# A helical minibinder against the GAF domain of Mb1389c

Target, the GAF domain of the uncharacterized Mycobacterium bovis protein Mb1389c: TSAEVSQRVLAYLVEQLGVDVSFLRHNDRDRRATRLVAEWPPRLNIPDPDPLRLIYFADADPVFALCEHAKEPLVFRPEPATEDYQRLIEEARGVPVTSAAAVPLVSGEITTGLLGFIKFGDRKWHEAELNALMTIATLFAQVQ

Starting binder: SKELQERLLALLLEFMLELLKAARQEFAQIQKLKAGFGFSPIIKDKDIAKEPNGLVYLGKKEAIGQKYKQKFAKLKNELRKQKKALRQ

Computed backbone of the complex, before any changes:
């Protein structure tokens, strides 16, 4: 039921934000890794091994590395600095150009996970939208 | 109970919708304010601060932000109350 609830919330957010993908990650601090817990929509052709299932922060592209300790939303657009992230998403989802917003799940002073959003193409994420998503992420984490 | 969980989820989704609506309203008000000052929609706040009327704009933008922070806080409080009422 927790996974079902997560998918329903993620699907709702995809619709309301007009994005293409939403996902939830939980961090494993002992391993310095982040696990994919839920995503919407489901991927049709999951690579083996799945490049998104478990990502070690030490080996991560700069996008995921910035998320390990983030306390504020991070926005990534298609540009040279995000090239490794673009290749990861192309491998995992079959699309060549993405933009993303990464909204941290924070408990006290600890970043415990990530609520992520991907748009196929270039999308701007305005400040008011990101502030609302921070609030939503906090409540979503409480449902977990 | 499963029925309680569905009602709690419905409340959460309604709250998310209201938050996103408020964020869109805030963005629209800020863009209208920016246009009224003659600033490009893409100019950043740090560059606006260097302009003759930039600090006036930034002050008014902050006021809009505080208005919507209060609205977010009110919505959060209403959600808390409604969740408590469902669990009694």
């Amino acid at each position: 039921t927790s996974a079902e609830v997560s998918q329903r919330v993620l699907a709702y957010l995809v619709e309301q934000l007009g994005v293409d993908v939403s996902f939830l990650r939980h961090n494993d601090r002992d391993r310095r890794a982040t696990r994919l817990v839920a995503e919407w929509p489901p991927r049709l052709n999951i690579p083996d091994p799945d490049p998104l299932r478990l990502i070690y922060f030490a080996d991560a592209d700069p996008v995921f590395a910035l998320c390990e300790h983030a306390k504020e939303p991070l926005v990534f657009r298609p540009e040279p600095a995000t090239e490794d992230y673009q290749r990861l998403i192309e491998e995992a989802r079959g699309v060549p150009v993405t933009s993303a917003a990464a909204v941290p799940l924070v408990s006290g002073e600890i970043t415990t996970g990530l609520l992520g959003f991907i748009k196929f193409g270039d999308r701007k994420w305005h400040e008011a939208e990101l502030n609302a998503l921070m609030t939503i992420a906090t409540l979503f984490a409480q449902v977990q | 109970s499963k029925e309680l969980q569905e009602r709690l989820l419905a409340l959460l989704l309604e709250f998310m919708l209201e938050l996103l609506k408020a964020a869109r309203q805030e963005f629209a008000q800020i863009q209208k304010l920016k246009a009224g000052f003659g600033f490009s929609p893409i100019i950043k706040d740090k560059d606006i601060a260097k302009e003759p009327n930039g600090l006036v704009y930034l002050g008014k933008k902050e006021a809009i932000g505080q208005k919507y922070k209060q609205k977010f806080a009110k919505l959060k409080n209403e959600l808390r109350k409604q969740k408590k009422a469902l669990r009694q």

The site lay mainly on two target helices, one carrying R8, V9, Y12 and Q16, the other A128, A132, T135, I136, L139 and V143, with H126 in an adjoining loop. Binder helix 1 ran along this largely nonpolar surface, and helix 3 added contacts beside it.

Nothing was measured in a lab: all structures and effects were computed predictions. Each mutant was made from, and compared with, the parent sequence, meaning the best design at that point.

## Helix 1 at target R8 and H126

E6W was predicted to bind much worse. Binder E6 had formed a salt bridge with target R8, and the mutant could not be placed reliably on the target. Tryptophan both removed the charge and added a bulky ring, and this mutant alone could not separate the two effects.

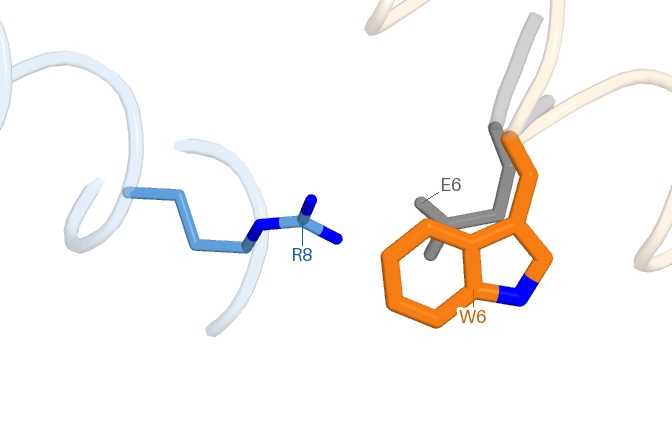
E6W laid onto the parent's pose near target R8, with the old side chain gray, the new one orange and the target's residues blue. Throughout, dashed lines are the polar contacts of just the one model drawn; the description keeps to bonds found in a majority of the models.

F27I was predicted to improve binding and was carried forward. The binder's phenylalanine had rested against target H126, whereas isoleucine reached both H126 and A128. A compact, branched side chain probably fitted better where the target's loop met its helix.

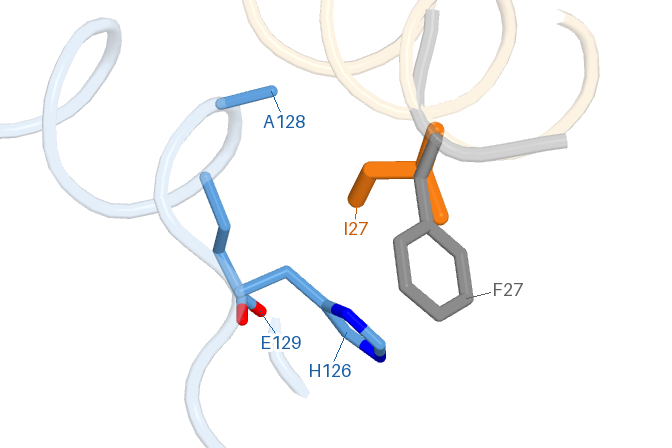
F27I with target H126, A128 and E129.

L9G made a far poorer predicted binder. Binder L9 had lain against target R8, and with glycine no dependable binding arrangement emerged. The likely costs were the lost packing and a less stable helix, since glycine makes the backbone more flexible.

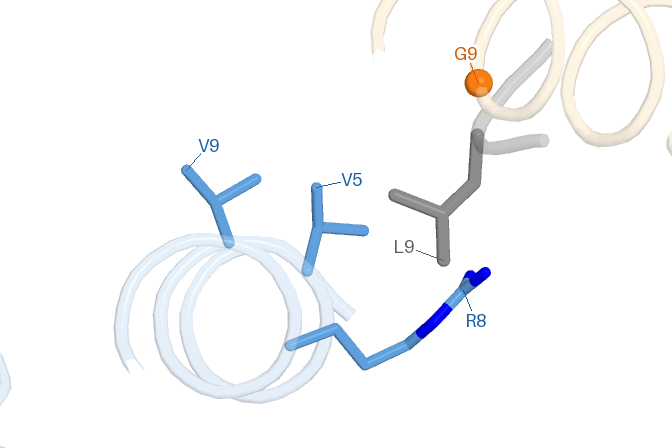
L9G beside target V5, R8 and V9.

## Around target R8, V9 and Y12

L8I+L17G+R80E was predicted to bind better, and all three mutations entered the parent sequence. Binder position 8 had no consistent target contact before or after. L17 had only grazed target Y12 and Q16, while G17 made a backbone hydrogen bond to Y12. On helix 3, E80 brushed target Q142, where R80 had lacked a regular partner.

Relative to the parent, binder L9 gained packing against target V5 and binder L12 against target V143, while binder M16 lost its contact with target L13. Glycine may have let the helix approach Y12 more closely, but no single mutation could be credited.

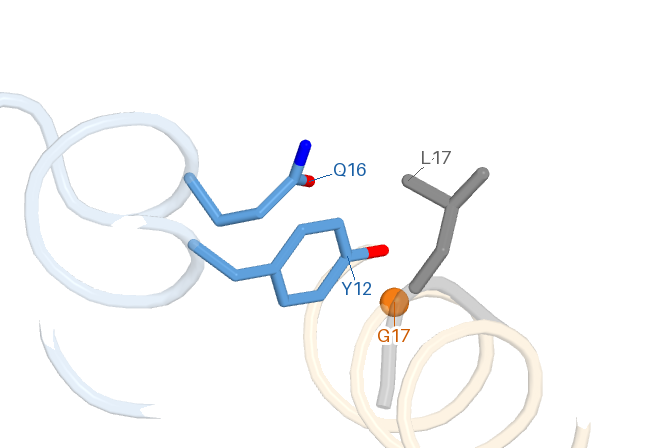
L17G with target Y12 and Q16.

L13N+E26G+F72Y was expected to hurt binding badly. In the parent, binder L13 had packed against target V9 and Y12, with a backbone hydrogen bond to Y12. Binder E26 had met target A128, and F72 on helix 3 had covered target A132. The mutant gave no trustworthy complex. Added polarity at two packing positions and a glycine in the helix were all plausible causes.

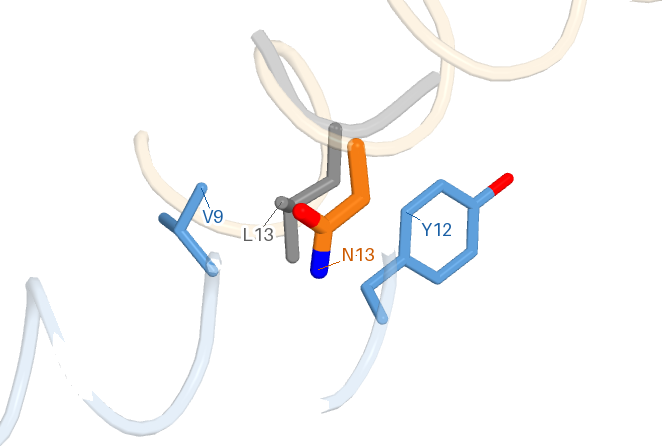
L13N next to target V9 and Y12.

L13W was predicted to impair binding severely. Tryptophan still contacted target V9 and Y12, but the backbone hydrogen bond to Y12 disappeared. Binder E6 and L9 also lost their hold on target R8, and binder F72 left target A132. Such scattered losses suggested that the large ring disturbed how the whole binder sat.

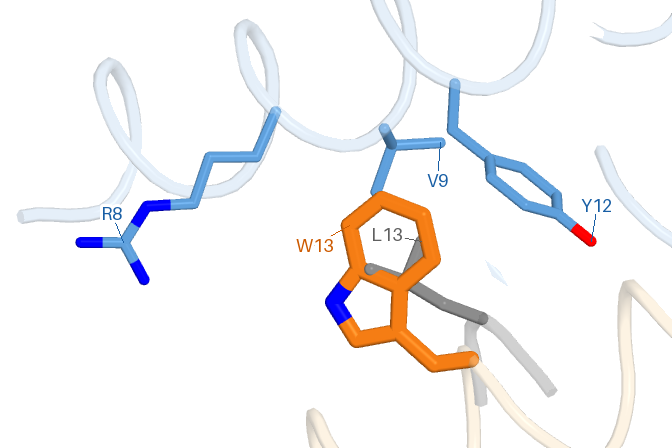
L13W among target R8, V9 and Y12.

E6D left predicted binding about the same and was not kept. The shorter aspartate only skimmed target R8, where glutamate had made a salt bridge. That bridge therefore seemed dispensable, and E6W had more likely suffered from its bulk or from removing the negative charge altogether.

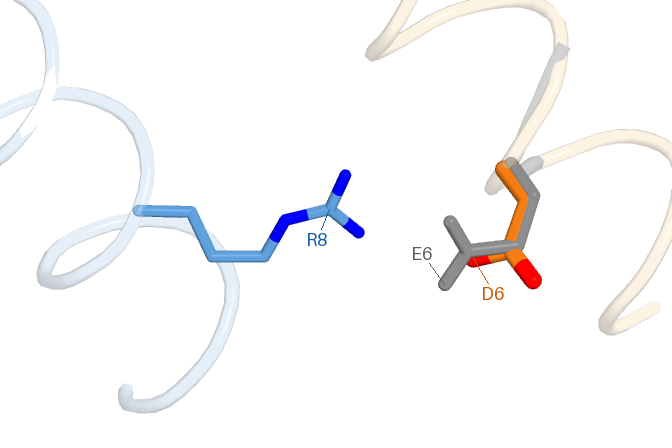
E6D and target R8.

L13I+M16N+I27S was a much poorer predicted binder. The parent's L13 had contacted target V9 and Y12, its M16 had spanned target V9 and I136, and its I27 had met target H126 and A128. The mutant's position on the target was too uncertain to interpret. Making two hydrophobic contact residues polar probably contributed, though the individual effects were not resolved.

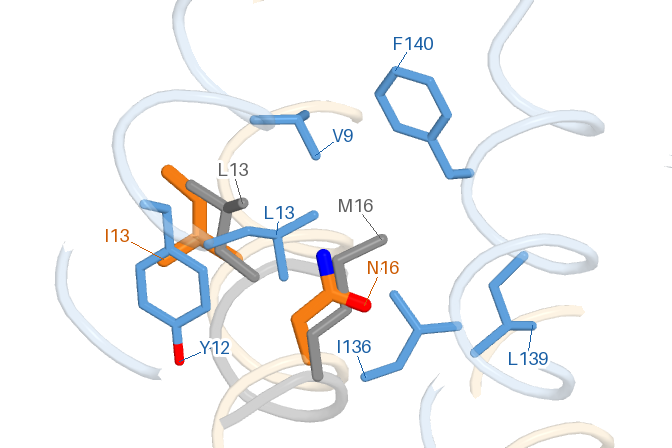
M16N and L13I with target V9, Y12, L13, I136, L139 and F140.

## The corner at target H126 and A128

Q31T made no appreciable difference to predicted binding, so the parent sequence stood. Binder Q31 had made glancing contact with target H126, and threonine had no lasting contact. The hydrogen bond from binder R24 to the backbone of target Q16 also vanished, suggesting that neither interaction counted for much.

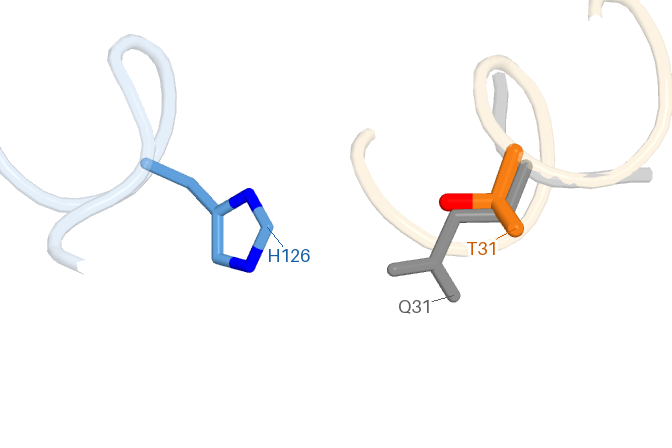
Q31T near target H126.

L13I+E26P+I27L was predicted to bind far worse. Binder I13 kept only its packing against target Y12, P26 lost target A128, and L27 retained A128 but lost H126. The binder shifted, bringing its M16 onto target L13 and its F39 onto target A70 and L74. Meanwhile its L9, L12 and F72 came away from target V5, V143 and A132, respectively. Proline may have distorted helix 1, but it was not tested alone.

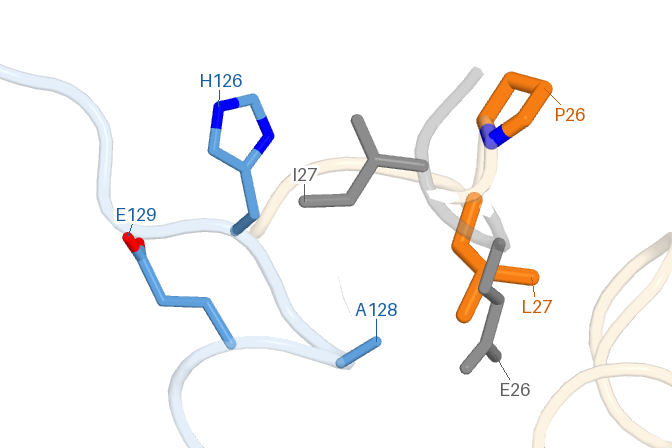
I27L and E26P beside target H126, A128 and E129.

A23Y was expected to hurt considerably. The binder's alanine had sat against target A128. Tyrosine reached target A128, E129 and A132 and hydrogen-bonded to E129, and binder K76 picked up target L139. However, binder L9 lost target V5, and binder L13 lost its backbone hydrogen bond to target Y12. The ring may have acted as a wedge where the helices needed to lie close.

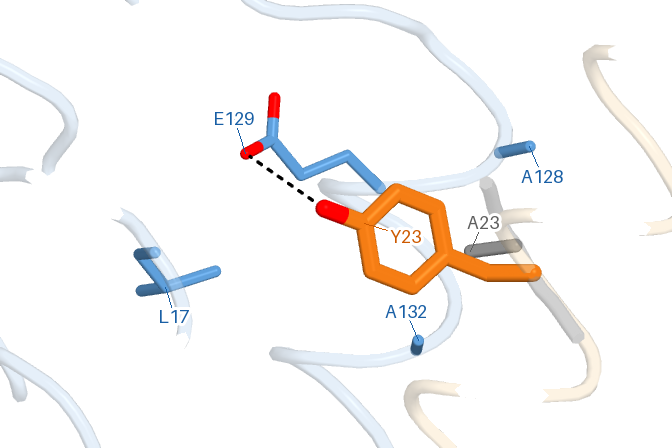
A23Y with target L17, A128, E129 and A132.

## The middle of helix 1

M16S was predicted to impair binding. Methionine had linked the two target helices through V9 and I136, while serine reached only I136. Binder R24 also lost its hydrogen bond to the target Q16 backbone. A short polar side chain seemed a poor substitute in this hydrophobic groove.

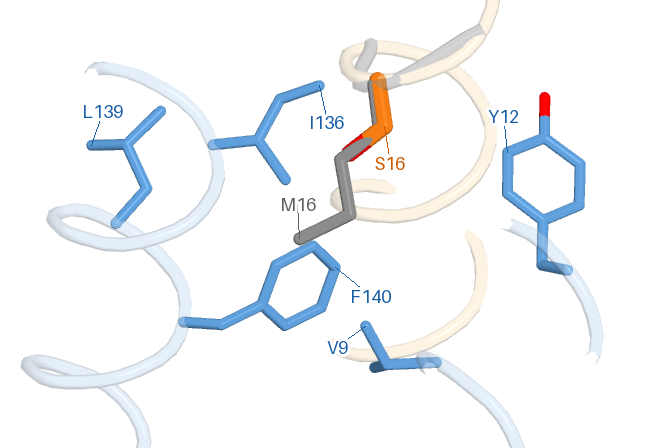
M16S facing target V9, Y12, I136, L139 and F140.

With A23F, the design was predicted to bind much worse. Phenylalanine extended alanine's contact with target A128 to L17, E129 and A132, so lost contacts did not explain the result. Since both aromatic residues fared badly here, size was a likelier problem than tyrosine's hydroxyl.

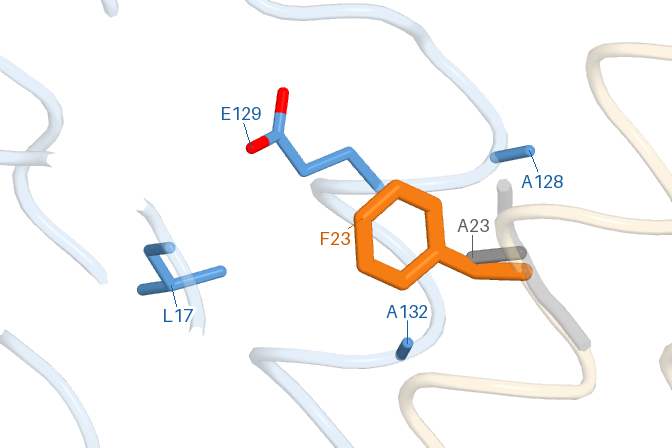
A23F among target L17, A128, E129 and A132.

R24E was roughly neutral for predicted binding and was not carried forward. Arginine's hydrogen bond to the target Q16 backbone gave way to a faint contact, and binder L20 stopped packing against Q16. This polar edge of the site appeared to contribute little.

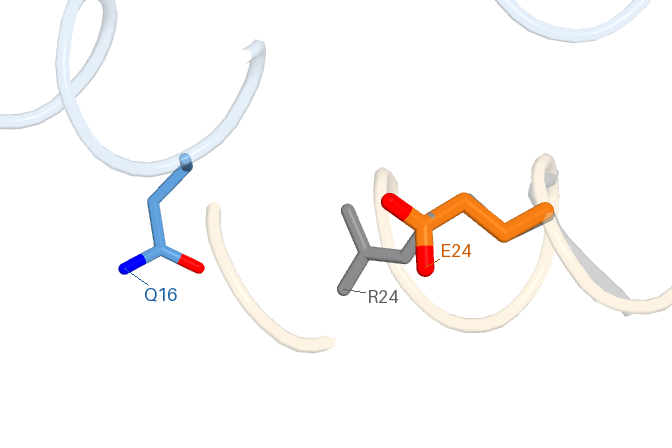
R24E beside target Q16.

## Packing at target L139 and Y12

L79F was predicted to bind much better and became the parent sequence. On binder helix 3, phenylalanine lay against target L139, as leucine had. The contact changes came on helix 1: binder I8 gained target V143, binder L12 gained target F140, and binder M16 regained target L13. Binder L13 gave up its backbone hydrogen bond to target Y12. The larger ring may have settled both binder helices more snugly onto the hydrophobic surface.

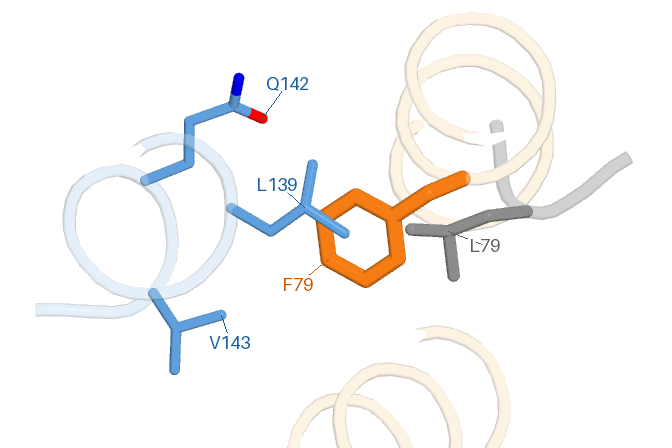
L79F with target L139, Q142 and V143.

L13K was predicted to bind about as well as the parent sequence, which was retained. Leucine had contacted target V9 and Y12. Lysine kept the Y12 packing and restored the backbone hydrogen bond, but put its positive charge near target R8. Binder L12 lost target F140, and binder R24 lost a hydrogen bond to target Q16. Lysine's slender, flexible carbon chain perhaps stood in for leucine in a way that tryptophan's ring could not.

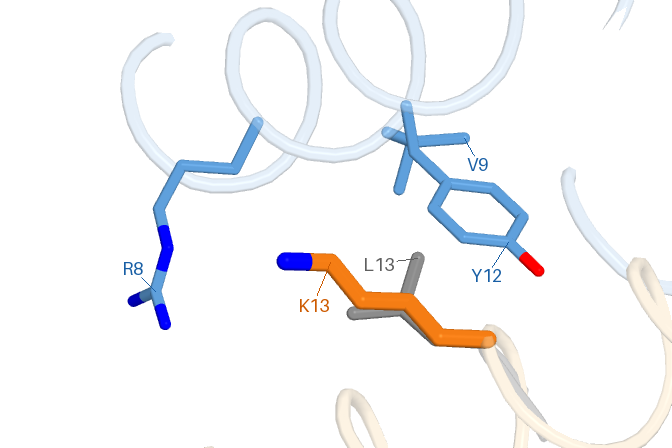
L13K near target R8, V9 and Y12.

## The whole interface

The best design overall carried L8I+L17G+F27I+L79F+R80E and was a far better predicted binder than the start, with a confidently modelled interface.

Its sequence: SKELQERILALLLEFMGELLKAARQEIAQIQKLKAGFGFSPIIKDKDIAKEPNGLVYLGKKEAIGQKYKQKFAKLKNEFEKQKKALRQ

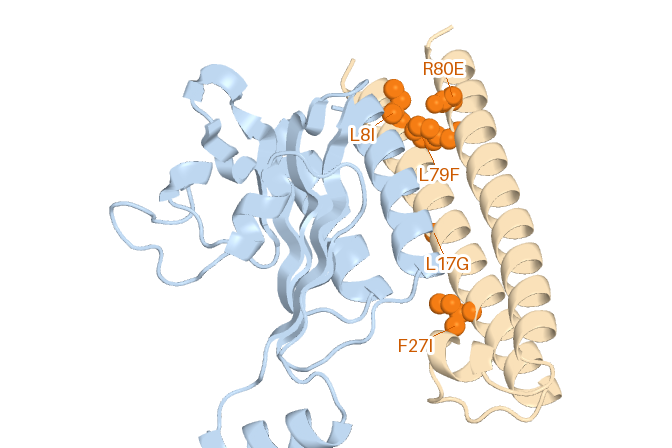
The final complex, with the target pale blue, the binder pale orange and side chains that differ from the start as orange spheres.

The predictions favored a continuous hydrophobic face on binder helix 1. L9 lay against target R8, a long nonpolar M16 spanned the two target helices, a small A23 sat against target A128, and isoleucine was preferred to phenylalanine at position 27. Binder L12, L19 and L20 completed this face but were never varied. On helix 3, phenylalanine at position 79 over target L139 gave the largest predicted gain, while I8, G17 and E80 were supported only as a set.

Binder position 13 accepted leucine or lysine against target Y12, and the polar rim tolerated E6D, R24E and Q31T. The predictions argued against aromatic residues at position 23, tryptophan at 6 or 13, glycine at 9 and a short polar residue at 16. Glycine and proline at 26 were also suspect, although they appeared only alongside other mutations.